Side-chain swaps in a minibinder against an AMP-binding enzyme from Kutzneria buriramensis

The binder covers a mostly helical surface of the target, an AMP-binding enzyme from Kutzneria buriramensis, together with a short strand and several loops, one near the N-terminus. Nonpolar side chains on this surface are interspersed with charged and polar ones.

Target sequence, possibly one domain of the enzyme: MSVALKIPSVLTMLRLTAQRYPKIVAVKDTYRKLTYESLLDEVRRLASYLRDLGVRPGTLVASCLPRGVAAVVTQAAVFTAGAVHVPIDADHPDELVSRLLDGVNARYLVVERERRVIGDVRQIAFGAPGIDESSPDEA

Starting binder, 73 residues in three helices: KEEKEMSVDELVELAFDIIEAAHKGNFKEAIELLEKLEKYAKKKASNSENAKRAYNFISFLKEMIDSFMDFNQ

Nothing here is measured: the structures are predicted, and the changes in binding come from a computational assessment of them. Each candidate is compared with the parent sequence, the best design up to that point. Swaps are always in the binder, and target residues are identified as such.

Consider F60->T with M64->K, which is predicted to worsen binding greatly. In the parent's third helix, F60 rests on target V10 and A76, and M64 on target A26 and Y36. The candidate has no reliable pose, so its contacts are unknown. Putting polar and charged groups against this largely nonpolar surface plausibly explains the loss.

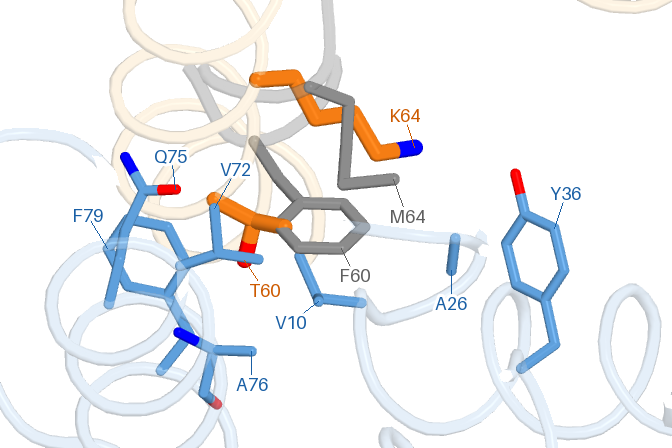
F60->T and M64->K laid onto the parent's pose near target V10, A26, Y36 and A76, with old side chains gray, new ones orange and target residues blue. Throughout, dashed lines are the polar contacts of just the one model drawn; the discussion ignores those that don't recur across predictions.

Predicted binding after E63->W and S67->F deteriorates. W63 lies against target A71 and V72, where the glutamate met V72 and Q75. F67 engages target V27, K28 and G68, whereas the serine only grazed the strand. Binder M64 loses target A26, suggesting that two large rings may crowd this stretch.

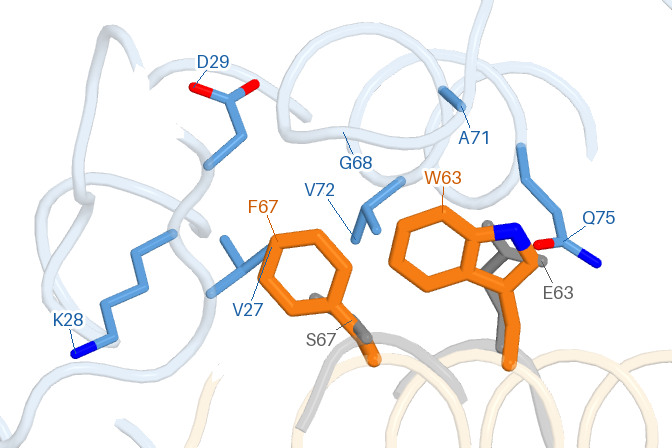
E63->W and S67->F beside target V27, K28, G68, A71, V72 and Q75.

With V8->Y and N56->Q, the binder is expected to grip the target better. V8, in the first helix, hardly reaches target K6, but the tyrosine lies along K6, I7 and P8, probably because its broad ring can cover the loop. Q56 keeps the asparagine's contact with target F79. Elsewhere, binder F60 gains target L14, and binder N50 loses a hydrogen bond to the target I7 backbone. Both swaps enter the parent sequence.

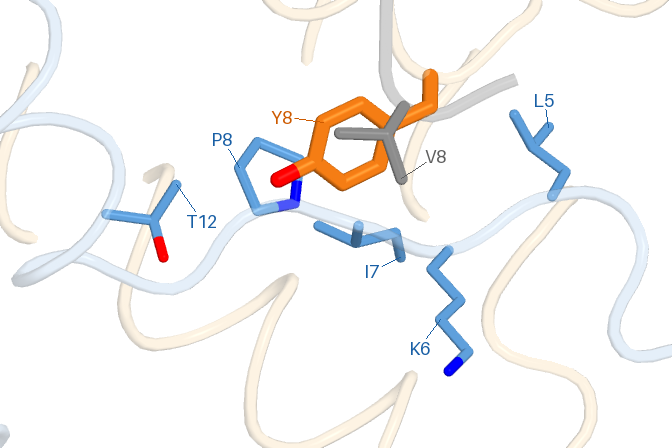
V8->Y beside target K6, I7 and P8.

The candidate bearing E5->W and K44->Y underperforms the parent sequence in the prediction. W5 finds target V3, where the glutamate only brushed L5. In the second helix, K44 lies against target L5 and I7, while Y44 scarcely meets L5. New contacts from binder L11 and Y40 apparently do not compensate. The lysine's flexible hydrocarbon stem may fit here better than a rigid ring.

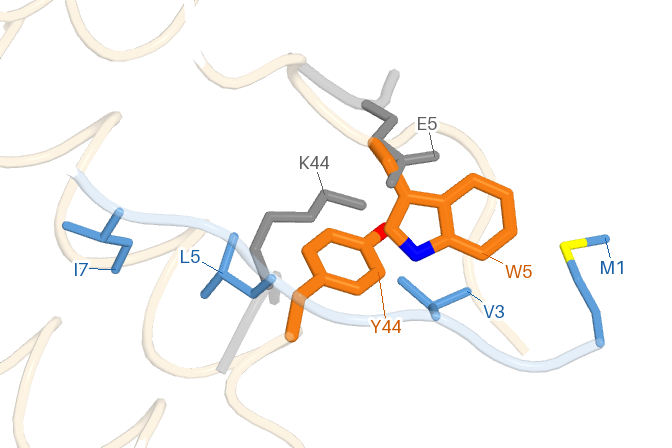
E5->W and K44->Y near target V3, L5 and I7.

Checked computationally, S67->T with F71->E looks like a downgrade. T67 settles against target V27, which the serine only skimmed. F71 spans target K28, D29, R67 and G68, but E71 retains just K28. Losing the ring's coverage is the likelier cause, and the glutamate forms no salt bridge despite the nearby basic residues.

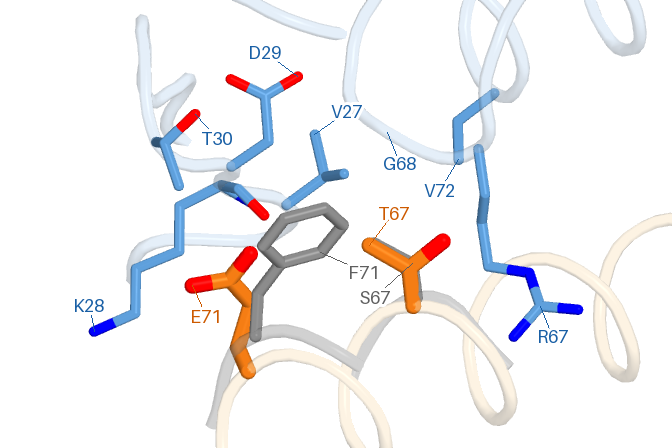
S67->T and F71->E among target V27, K28, D29, R67 and G68.

S7->N and Q56->V are predicted to leave the binder holding the target far less tightly. Neither residue at loop position 7 has a stable target contact, and V56 meets target F79 as the glutamine does. Binder S59 loses a backbone hydrogen bond to target Q75, while binder H23 gains target I24. These changes hardly explain so large a drop, although valine's low helix propensity could contribute.

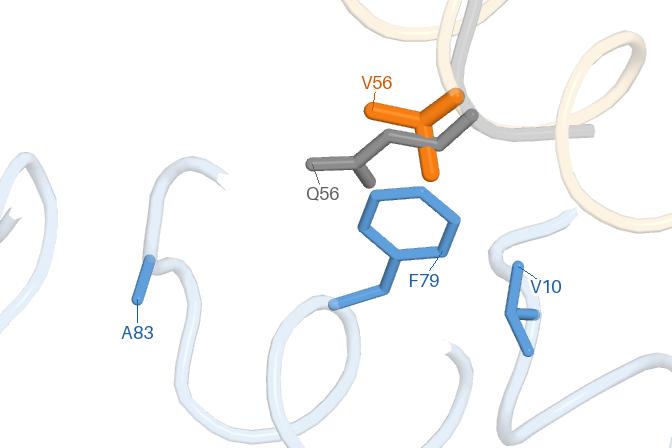
Q56->V near target V10, F79 and A83.

Consider F16->Q with F71->W, which tends to worsen computed binding. F16 stretches across target M13, L16, T17, R20 and Y21, and the glutamine keeps only Y21. W71 holds target K28 and D29 and adds T30, but gives up R67 and G68. Binder H23 also loses its hydrogen bond to target Y36. Both phenylalanines seem to fit their sites better than these replacements.

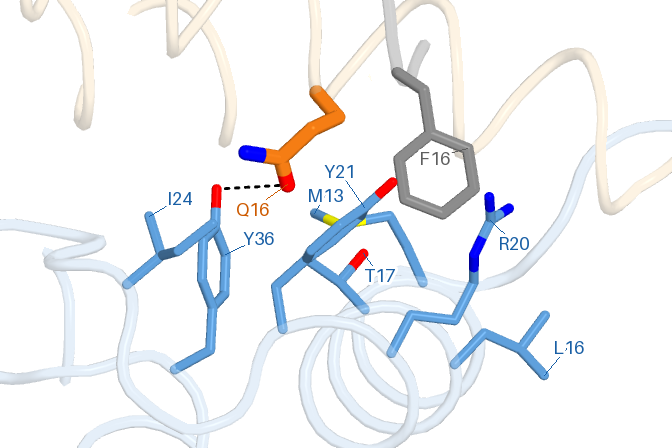
F16->Q facing target M13, L16, T17, R20 and Y21.

Modelled binding after F16->L and H23->Y deteriorates sharply. The leucine keeps target M13, T17 and R20 but misses L16 and Y21, so nonpolar character alone does not reproduce the ring's reach. H23 touches and hydrogen-bonds to target Y36, whereas the larger Y23 lies against target I24 instead. Either loss could contribute.

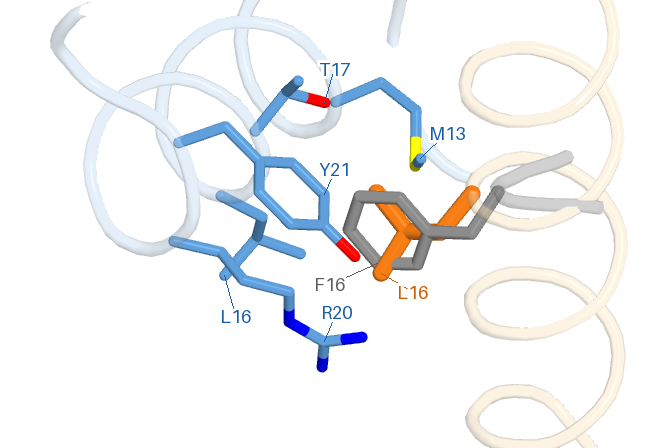
F16->L facing target M13, L16, T17, R20 and Y21.

With K44->R and A45->Q, the binder is expected to grip the target worse. Arginine preserves the charge but loses the lysine's contacts with target L5 and I7. Q45 lacks even the alanine's slight touch on target I7. As with tyrosine at 44, the result suggests that the lysine's fit against the loop matters.

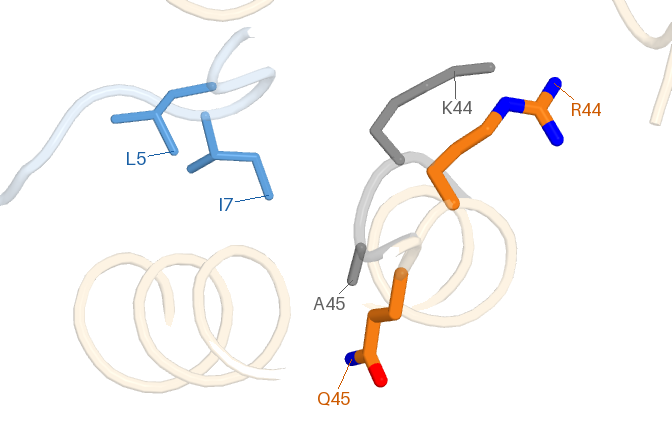
K44->R and A45->Q near target L5 and I7.

The candidate bearing N50->A and E63->L is predicted to outperform the parent sequence. N50 has only marginal contact with target L5, K6 and I7, and A50 only with L5. L63 meets target V72 and Q75, just as the glutamate does. The contacts therefore do not explain the gain, but removing a charge beside a valine may help, and alanine and leucine both favor helices. Both swaps are carried forward.

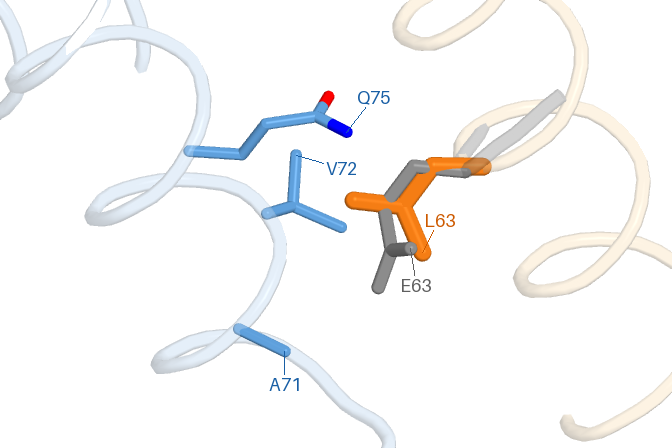
E63->L beside target A71, V72 and Q75.

Evaluated in the model, F57->L with S67->T looks like an upgrade. L57 retains the phenylalanine's partners, target I7, P8 and M13, with less bulk. T67 rests on target G68 and V72, where the serine made only glancing contacts, perhaps because the extra methyl group fills a small gap. Binder M64 loses target Y36, and binder N72 its hydrogen bond to target K28. Since T67 also appeared in a weaker candidate alongside E71, its own contribution remains uncertain. Both swaps join the parent sequence.

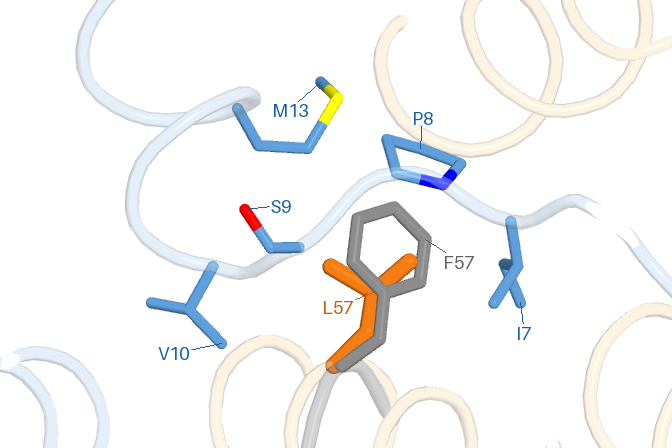
F57->L against target I7, P8 and M13.

According to the model, E13->D and E20->P leave the binder attached far less tightly. Both glutamates form salt bridges with target R20, and E20 also hydrogen-bonds to target Y21. The shorter D13 has no lasting contact, and P20 merely rests on Y21. Proline may also distort the first helix, consistent with binder Y8, V12 and A15 each losing a partner.

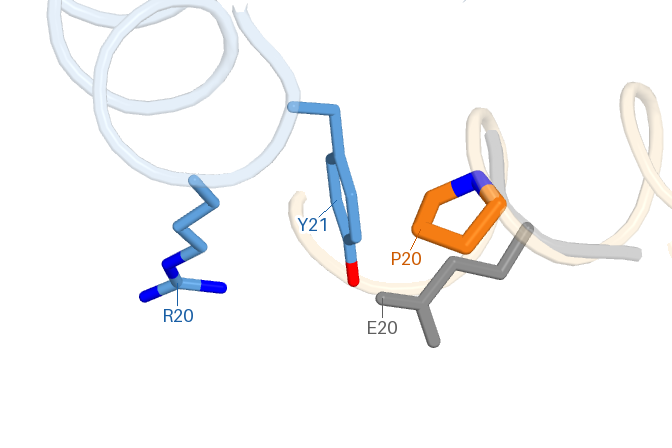
E20->P beside target R20 and Y21.

Consider A22->K with R53->N, which tends to leave predicted binding about the same. Unlike the alanine, K22 reaches the target, hydrogen-bonding to Y36 and the A26 backbone. N53 preserves the arginine's hydrogen bond to the target I7 backbone and its contacts with I7, P8 and S9. However, binder L57 loses target I7 and P8, and binder F60 loses target L14, so gains and losses may cancel. The parent sequence is unchanged.

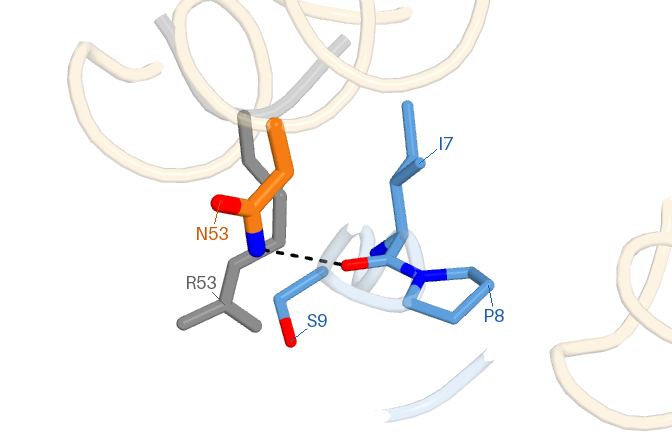
R53->N along target I7, P8 and S9.

Computed binding after V12->F and E20->T deteriorates. F12 keeps the valine's contact with target L16 but exchanges P8 for M13. T20 loses both the salt bridge to target R20 and the hydrogen bond to target Y21, presumably being uncharged and too short. Binder Y40, R53 and L57 also each lose a contact with the target's N-terminal loop.

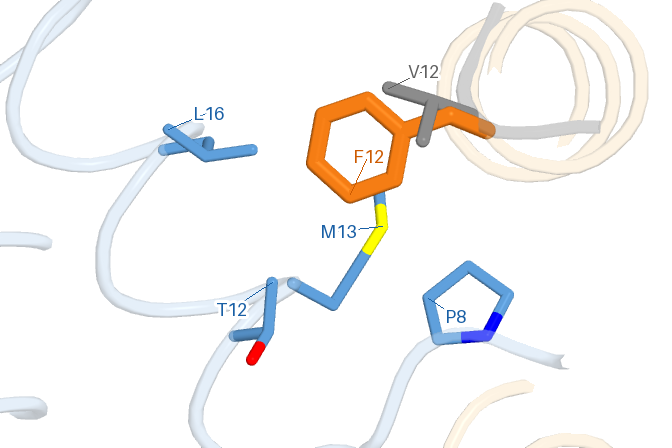
V12->F near target P8, M13 and L16.

With A15->Y and A41->E, the binder is predicted to grip the target worse. Y15 keeps the alanine's contact with target M13 and adds a hydrogen bond to target T17. E41 presses on target I7, where the alanine only grazed L5. Yet binder Y8, V12 and Y40 lose target I7, P8 and L5, respectively. The larger side chains may displace the loop, and E41 puts a charge beside a nonpolar residue.

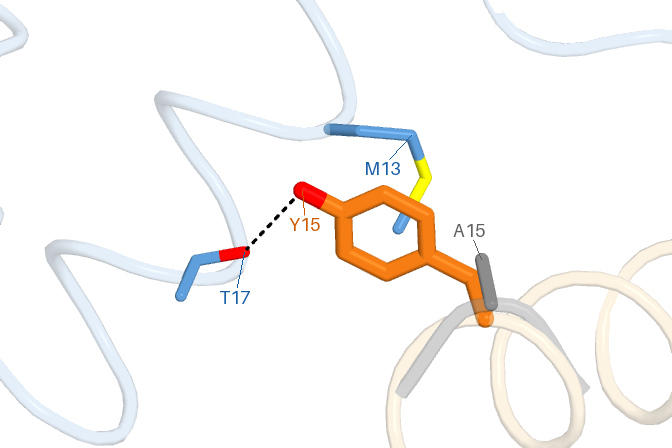
A15->Y beside target M13 and T17.

The candidate bearing A54->E and L63->I underperforms the parent sequence in the model. E54 lies against target I7, which the alanine scarcely reaches. I63 keeps target V72 and Q75 and adds A71, while binder D70 loses its packing against target R67. An acidic group beside I7 could again be costly, as could isoleucine's lower helix propensity, but the two effects cannot be separated.

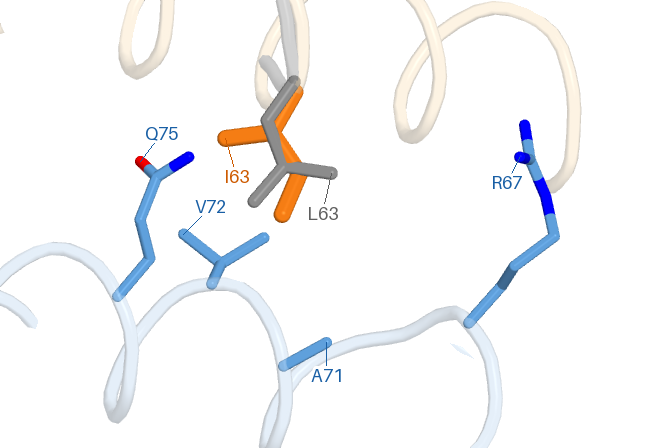
L63->I near target R67, A71, V72 and Q75.

The best design overall carries V8->Y, N50->A, N56->Q, F57->L, E63->L and S67->T. Its modelled interface is confident, and it is predicted to bind far better than the starting binder.

Final sequence: KEEKEMSYDELVELAFDIIEAAHKGNFKEAIELLEKLEKYAKKKASNSEAAKRAYQLISFLKLMIDTFMDFNQ

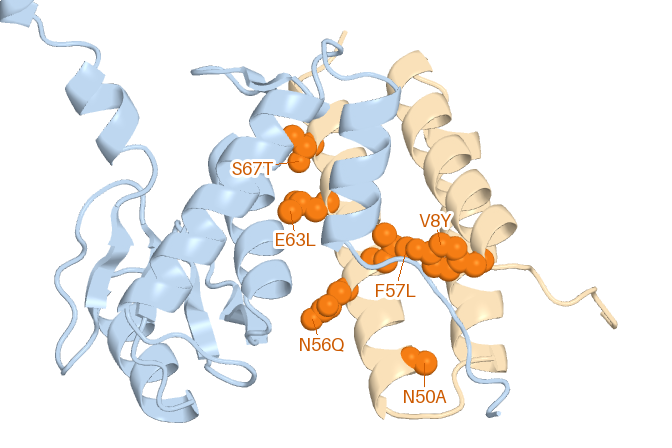
The whole final complex, with the target pale blue, the binder pale orange and side chains that differ from the start as orange spheres.

Because the swaps come in pairs, preferences at single positions are inferences. On the first helix, the predictions favor tyrosine at 8 over the target's K6 to P8 loop and phenylalanine at 16 across target M13 to Y21. They also favor glutamates at 13 and 20 reaching target R20, and histidine at 23 bonding to target Y36. On the second helix, they favor lysine at 44 against target L5.

Along the third helix, the predictions favor mostly nonpolar side chains of matched size: leucine at 57 on target I7, P8 and M13, phenylalanine at 60 on target V10, L14 and A76, leucine at 63 on target V72, and methionine at 64 on target A26. Threonine at 67 and phenylalanine at 71 cover the region around target G68. Arginine or asparagine at 53 can bond to the target I7 backbone. The predictions disfavor polar replacements for the interface phenylalanines, acidic groups beside target I7, proline within the first helix, and added bulk that gains local contacts while disturbing neighboring ones.